# Nanobody mutations at the surface of a DksA/TraR zinc finger protein

The binder covers a largely helical surface, with adjoining loops, on a zinc finger DksA/TraR C4-type domain-containing protein from *Streptomyces pristinaespiralis*. Small hydrophobic residues lie among acidic and basic side chains on this surface. The binder is a nanobody (VHH) of 115 residues, numbered sequentially and not by an antibody scheme.

Target sequence: MSLDAARSDSLPERLTAHEVGQRLQHERNSRLTQLEAIEQEGNDAPRELMIAQKTSIRRVLAEIDAAFVRLEAGGYGLCEECRRPIPVERLEILPYARCCVGCQRRTS

Starting nanobody: EVQLVESGGGLVQTGDSLRLSCAASGSTSGITVMAWFRQAPGKQRELVARVDFDGTTHYADFAKVRFTISRDTAKQTVYLQMSSLRPEDTAVYYCAVGSVGRAYWGQGTQVTVSS

Co-folded model of the target and the binder:
Amino acid sequence: MSLDAARSDSLPERLTAHEVGQRLQHERNSRLTQLEAIEQEGNDAPRELMIAQKTSIRRVLAEIDAAFVRLEAGGYGLCEECRRPIPVERLEILPYARCCVGCQRRTS
Amino acid sequence: EVQLVESGGGLVQTGDSLRLSCAASGSTSGITVMAWFRQAPGKQRELVARVDFDGTTHYADFAKVRFTISRDTAKQTVYLQMSSLRPEDTAVYYCAVGSVGRAYWGQGTQVTVSS
């Protein structure tokens, strides 16, 4: 599937698919750095705490990968629950957001 | 690189059940999410369901009651069990995976539900 054809249908005008991909990759790299730091400190922490920290980071990595899937599907930027556009300001801060604020509160 | 092979689509009648399968091969150790999307004629592709590496699932509203996503980690295969099918479920269903900051897609499998 072509990234260009899949990405343009739902993107806000001030965000391109390339810019979103770069922001997602940045978030991904940040989480990989966090995992590396935990592994370097792992001998001093209880095993259960280390597992919980790594699991939490891996969940964010899964959300980032899911956002890459949405970017290619042509649905990036649309709330998965209500299908309305996610505000661009939210996507600029949280590029892997899957829901608008209202729907995020309802799924908690 | 991840390769995806979908199967299980077809023509069925209203009320029938159908199980879609998608087998992942290649560099599968980095897969964090597996998902099903669908696209009906003239509509945008939409999420049906996804399952994360830890088994956490998420469903679109239309799928929450009638569809079940599951993953066989040993086979690196994701399934979509569809029950009580309706004509509005007619679409091409696509398997997708997220892995190492990339998305991979299957070729799609047609599901057609007649009255």

All structures and outcomes here are computed predictions, untested by experiment. Each design is built from and compared with the reference, meaning the best design up to that point, initially the starting nanobody. Mutations are always in the binder.

## 1. R50T and F53S

In CDR2, R50 forms a salt bridge with target E80 and lies against A66, close to the like charges of R70 and R98. F53 rests on target R58, R59 and A62. Versus the reference, the double variant is predicted to be a much weaker binder. It cannot be placed reliably on the target. Losing the salt bridge, the aromatic surface or both could be responsible.

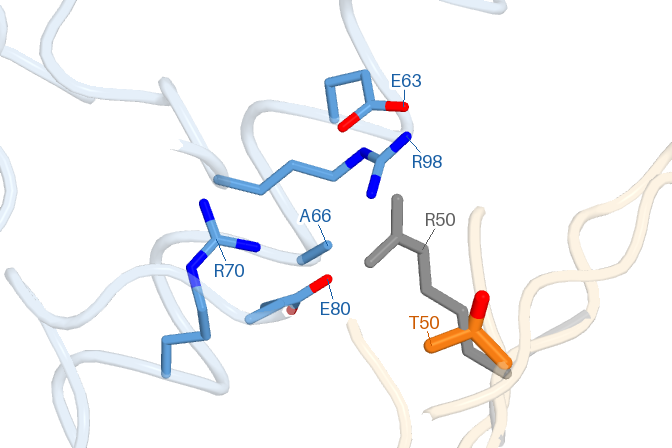
R50T overlaid on the reference pose near target E63, A66, R70, E80 and R98, with the old side chain gray, the new one orange and target residues blue. In every panel, a dashed line is a polar contact in that particular model; the text goes by what most predictions agree on, which may be fewer bonds.

## 2. A103V

A103 in CDR3 sits against target V69 and E72. When valine is introduced, predicted binding declines. The model settles on no dependable pose, and a branched side chain may be too bulky this close to the helix.

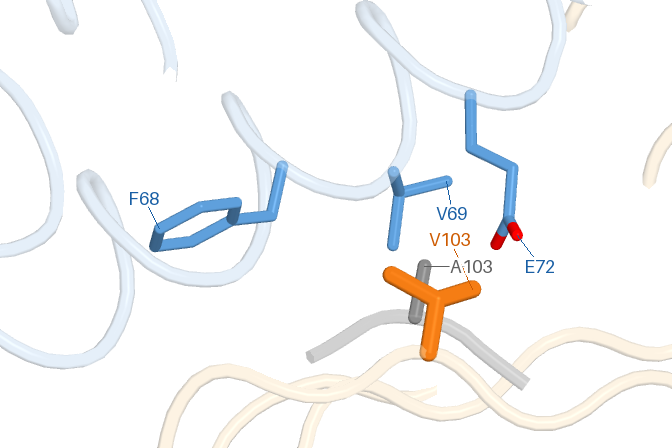
A103V with target F68, V69 and E72.

## 3. G30M

G30 in CDR1 only grazes target D65. The methionine variant is expected to bind far more weakly than the reference. Its placement is uncertain, and so slight an original contact does not explain the loss. The loop may need a backbone shape that glycine permits.

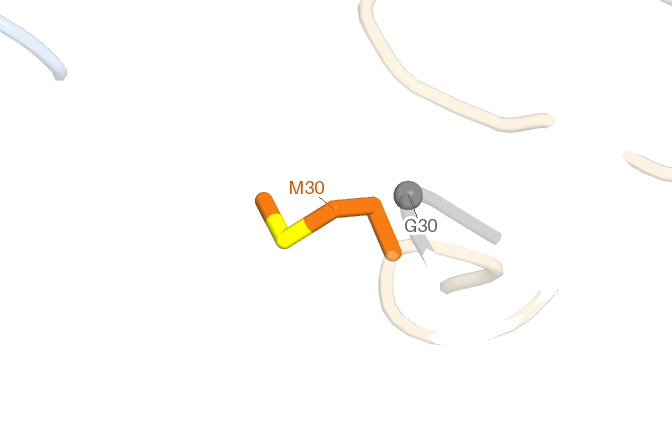
G30M, with no target residue near enough to be drawn.

## 4. V33R and R50D

V33 in CDR1 contacts target D65 and A66, while R50 pairs with target E80. This design is a large predicted regression from the reference, with no well-defined complex. Arginine may crowd the space that valine fills, and aspartate would put a negative charge near target E63 and E80. The two effects cannot be separated.

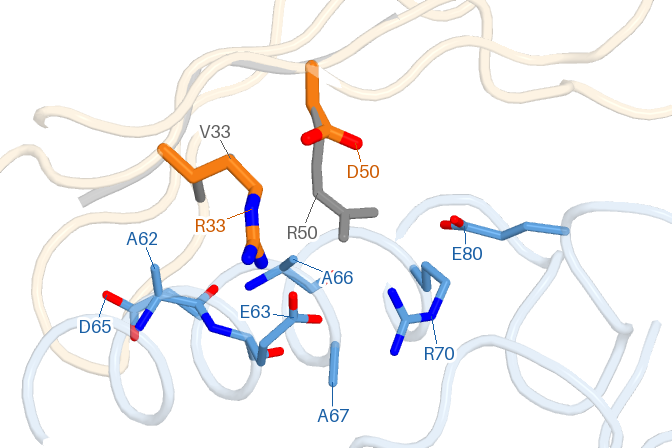
V33R and R50D on the reference pose, with target E63, D65, A66, R70 and E80.

## 5. G101T

G101 in CDR3 hydrogen-bonds to target D65 through its backbone. Once threonine is introduced, the nanobody is expected to become a much weaker binder. No reliable pose emerges. Branching next to the backbone may prevent the loop from approaching D65 closely.

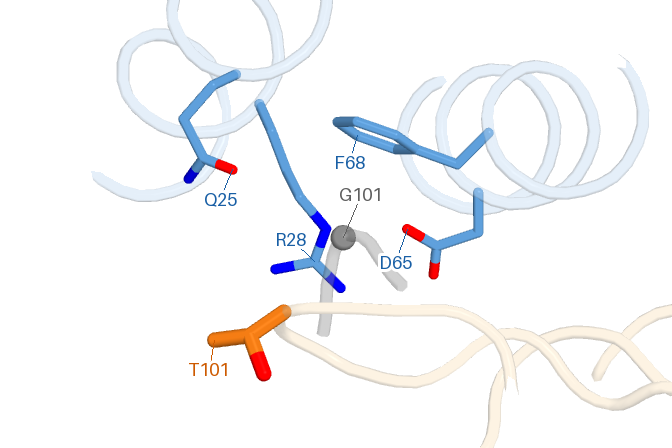
G101T with target Q25, R28, D65 and F68.

## 6. A96L

A96, at the base of CDR3, makes marginal contact with target V69. Against the reference, the leucine variant is modelled as a far weaker binder. Its position on the target is unresolved. Although leucine could in principle add hydrophobic contact, it may instead disturb the base of the loop.

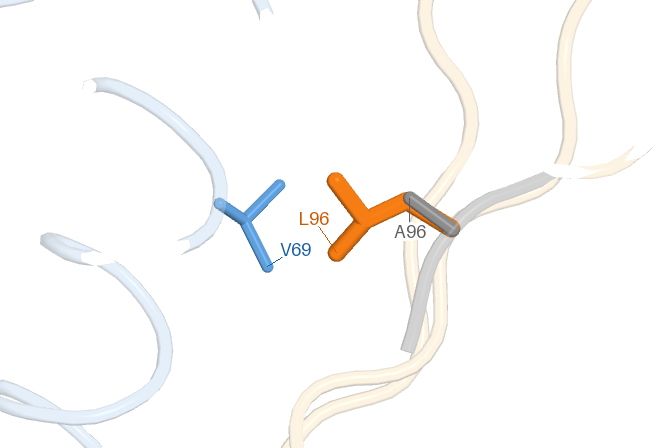
A96L on the reference pose, beside target V69.

## 7. T32R and F53H

T32 in CDR1 touches target A62 and hydrogen-bonds to D65, and F53 covers target R58, R59 and A62. With both mutations, modelled binding declines sharply and the pose becomes uncertain. Arginine may be too long to reproduce threonine's close hydrogen bond, and histidine offers a smaller, more polar ring. Either could account for the result.

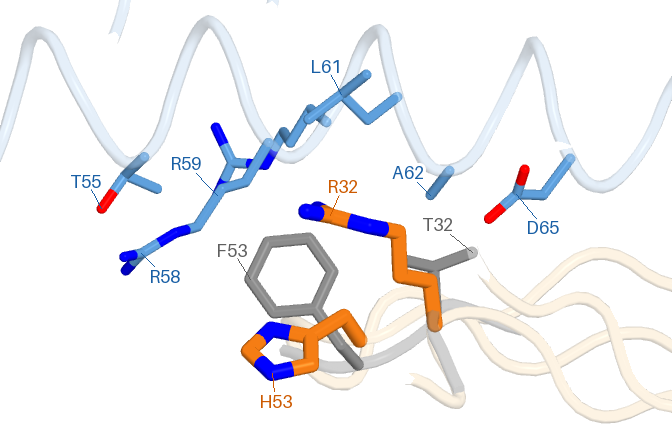
T32R and F53H on the reference pose, with target R58, R59, A62 and D65.

## 8. R50H and D52E

R50 supplies the salt bridge to target E80, and D52 in CDR2 lies near the like charge of target E63. The variant is predicted to show much weaker binding than the reference. It yields no trustworthy complex. Histidine is shorter than arginine and mostly neutral, so the bridge is probably lost, while glutamate retains the negative charge near E63.

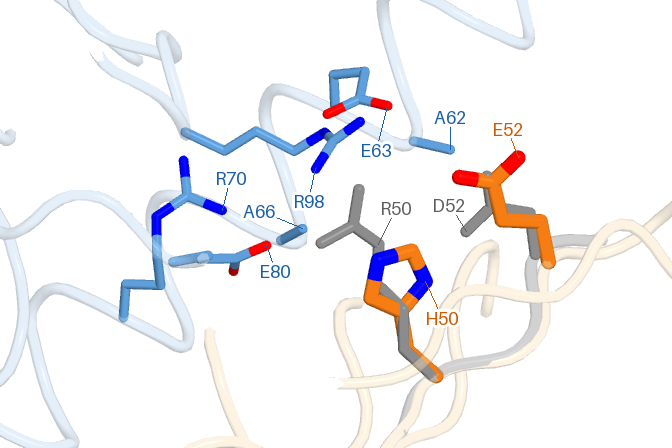
R50H and D52E on the reference pose, with target E63, A66, R70, E80 and R98.

## 9. A96S and S99D

These CDR3 residues lightly brush the target, A96 at V69 and S99 at D65. The computed result is a large regression, and the binder's placement is unclear. Repulsion between the new aspartate and target D65 is plausible, although the serine at position 96 may also contribute.

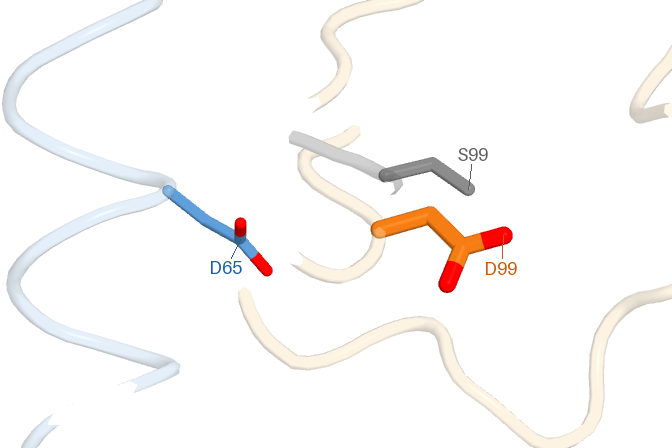
S99D beside target D65.

## 10. G101H

This mutation places a ring where G101 makes its backbone hydrogen bond to target D65. Once histidine is introduced, the nanobody is predicted to bind far less tightly. As with threonine, no clear pose is found, which suggests limited room for bulk between the loop and the target.

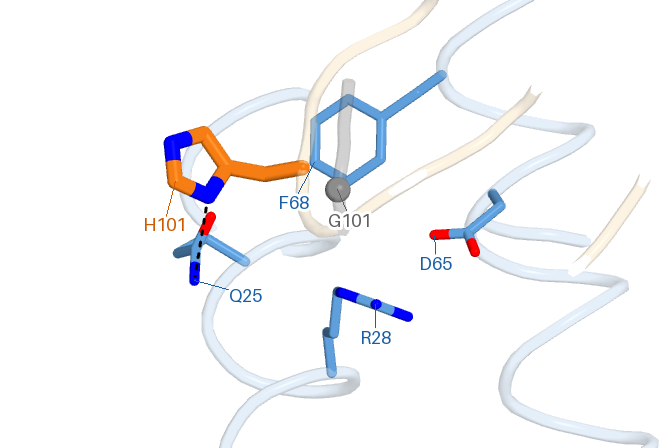
G101H with target Q25, R28, D65 and F68.

## 11. V100K

V100 in CDR3 leans against target R28. Versus the reference, the lysine variant is predicted to be a much stronger binder, and it becomes the new reference.

K100 gives up the contact with R28 and forms a backbone hydrogen bond to target D65. Because this bond does not use the lysine's charged group, the gain may come from removing the branched valine and letting the loop settle against the helix.

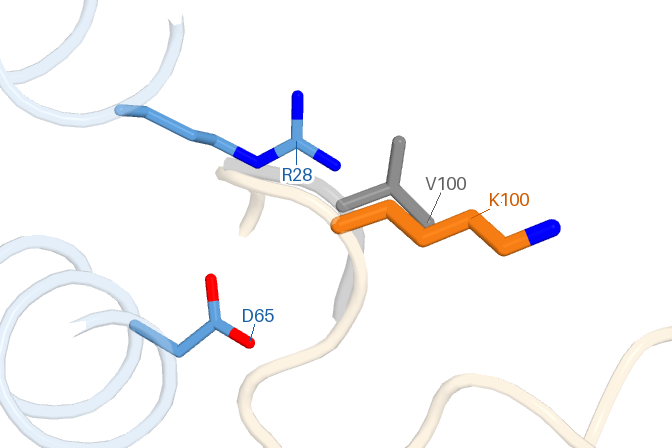
V100K with target R28 and D65.

## 12. H58Y

H58 in CDR2 lies against target E80. When tyrosine is introduced into the reference, predicted binding improves, and the mutation is carried forward alongside V100K.

Y58 contacts target R98, and binder V33 trades its contact with target D65 for one with A62. An aromatic ring is a good partner for arginine's flat, charged end, which may explain the gain.

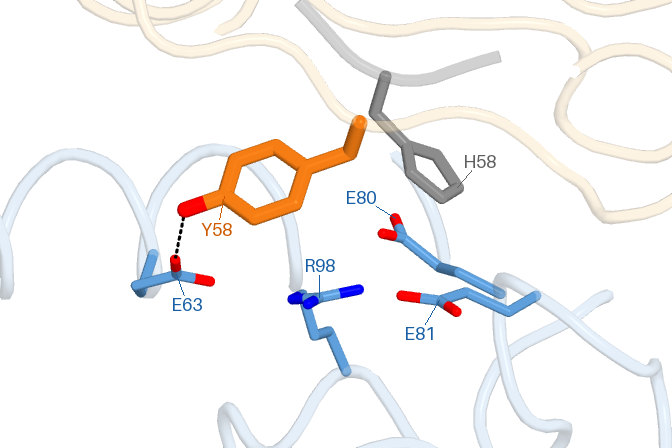
H58Y with target E63, E80, E81 and R98.

## 13. T32V and R50N

T32 contacts target A62 and hydrogen-bonds to D65. In the current reference, R50 forms salt bridges with both target E63 and E80. The double variant is expected to bind much more weakly than the reference.

The nanobody adopts a different pose, with V32 against target Q53 and I57, and N50 just reaching target A52. Removing the hydroxyl and the positive charge probably leaves too little to hold the original arrangement.

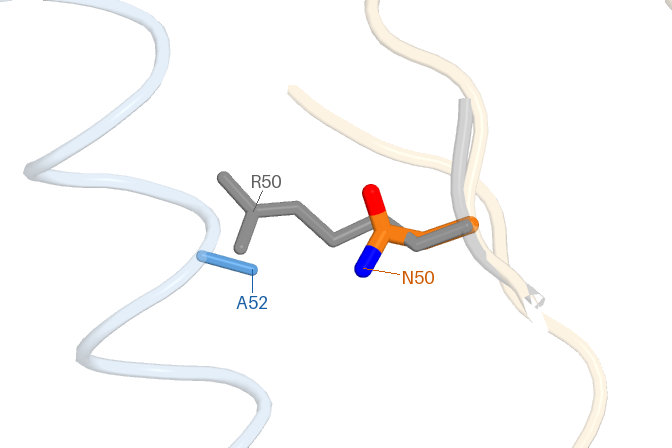
R50N near target A52, with the old binder laid onto the new pose.

## 14. V33Y and F53D

V33 now sits over target A62 and A66, and F53 remains against target R58, R59 and A62. The design is predicted to fall far below the reference, and it has no convincing pose. Tyrosine may be too large for the alanine patch. Aspartate could pair with the nearby arginines but sacrifices the ring's broad contact. Neither effect is isolated.

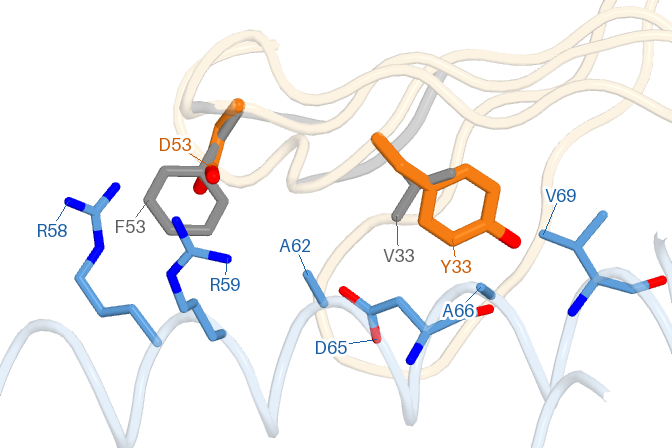
V33Y and F53D on the reference pose, with target R58, R59, A62, D65 and A66.

## 15. T32V

Made alone, this mutation replaces the hydroxyl of T32, a hydrogen-bond partner for target D65, with a methyl group. Once valine is introduced, the nanobody is expected to be a much weaker binder.

The pose shifts, so that V32 contacts target I57 and forms a backbone hydrogen bond with S56, and binder R50 loses its salt bridge to target E80. Since valine and threonine are similar in size, the hydroxyl appears to be what matters. T32V alone could therefore explain the loss in design 13.

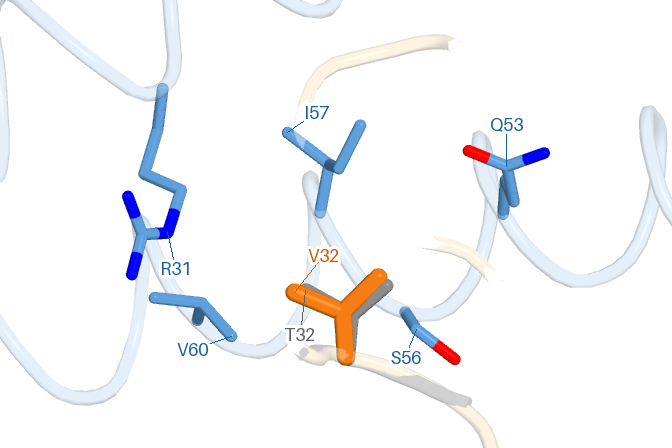
T32V near target Q53, S56 and I57, with the old binder laid onto the new pose.

## 16. R50S and G101R

R50 bridges to target E63 and E80, while the G101 backbone bonds to target D65. Compared with the reference, this variant is computed to be a far weaker binder. It cannot be positioned with confidence. Serine cannot form the salt bridges, and arginine adds bulk where threonine and histidine fare poorly, so both mutations may contribute.

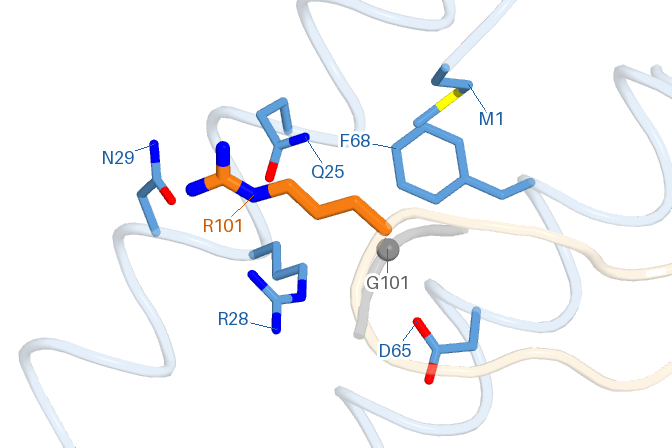
G101R on the reference pose, with target Q25, R28, N29, D65 and F68.

## 17. G101S

Here G101, with its backbone bond to target D65, gains a small polar side chain. When serine is introduced, predicted binding holds roughly steady, and the reference keeps glycine.

S101 retains the backbone bond, adds hydrogen bonds to target Q25 and R28, and touches F68. Binder K100 also gains contact with target R28. Serine appears small enough to fit, but the contacts do not explain why these additions bring no net gain.

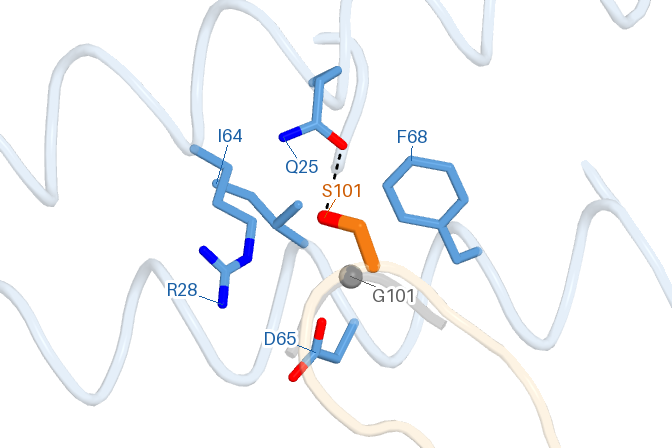
G101S with target Q25, R28, I64, D65 and F68.

## 18. K100G and A103G

In CDR3, K100 makes a backbone hydrogen bond to target D65, and A103 rests against target V69 and E72. The double glycine variant is predicted to bind more strongly than the reference, which it replaces.

G100 only skims target R28 and D65, whereas G103 forms a backbone hydrogen bond to target E72. A less bulky, more flexible loop may sit closer to the helix, consistent with the predicted cost of A103V. Neither mutation can be credited alone, but lysine is evidently not required at position 100 in this combination.

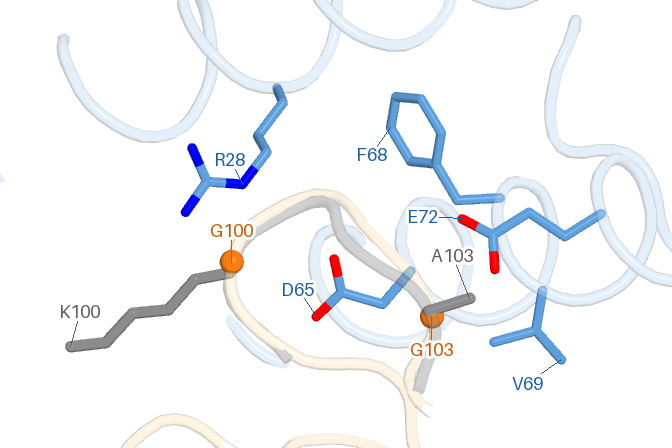
K100G and A103G with target R28, D65, F68, V69 and E72.

## 19. D54E

D54 in CDR2 forms a salt bridge with target R59, and glutamate extends the same charge by one carbon. The modelled outcome is a large regression, so the reference keeps aspartate.

E54 preserves the bridge and also lies against R59, while binder Y58 gains contact with target E80, including a hydrogen bond to its backbone. However, framework residues Q44 and E46 lose their hydrogen bond and salt bridge, respectively, to target R83, and binder R50 moves near the like charge of target R98. The longer side chain may tilt the nanobody, at the expense of the opposite edge of the interface.

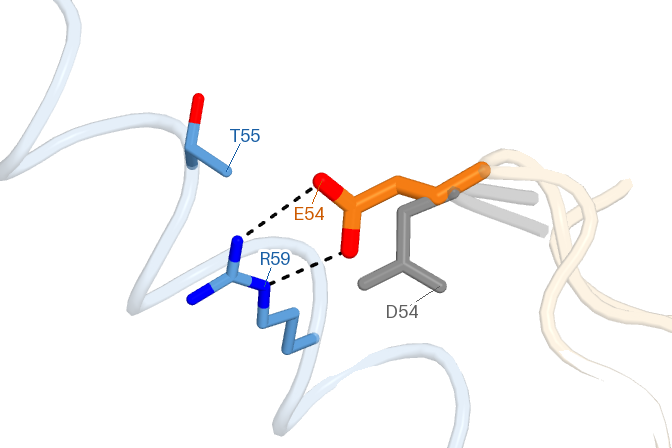
D54E with target T55 and R59.

## Final design

The best design overall is design 18, which differs from the start by H58Y, V100G and A103G. It is predicted to bind far better than the starting nanobody, and its interface is modelled with confidence.

Final nanobody: EVQLVESGGGLVQTGDSLRLSCAASGSTSGITVMAWFRQAPGKQRELVARVDFDGTTYYADFAKVRFTISRDTAKQTVYLQMSSLRPEDTAVYYCAVGSGGRGYWGQGTQVTVSS

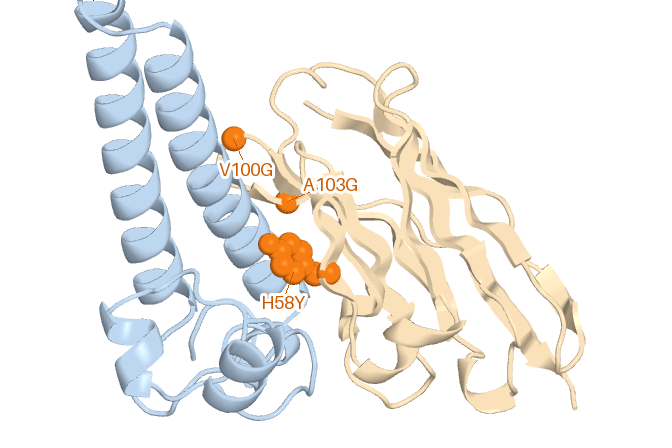
The final complex, with the target pale blue, the binder pale orange and side chains that differ from the start shown as orange spheres.

## What the predictions favor on this target

Along the target helix, the predictions favor a close fit with well-placed hydrogen bonds. Target D65 pairs with the hydroxyl of binder T32 and the backbone of G101, and target E72 with binder G103 and W105. Binder V33 covers target A62 and A66, while framework F37 and W105 cover target V69 and A73. In CDR3, position 101 suits glycine or serine, position 100 does well with lysine, and glycines together at 100 and 103 do better still.

CDR2 serves the charged part of the surface. The favored arrangement has binder R50 bridging target E63 and E80, a short acidic side chain at 54 facing target R59, and tyrosine at 58 against target R98. Binder F53 spans target R58, R59 and A62. The framework extends the interface, with Q44 and E46 engaging target R83, K64 pairing with target E81, and D61 with target R106.

The predictions argue against removing the hydroxyl at 32, lengthening D54, or adding bulk at 30, 96, 101 or 103. Every design that replaces V33, R50 or F53 also fares much worse, although none of these residues is changed alone. Extra contacts at one position are not enough, and the predictions favor changes that preserve the pose across the whole surface.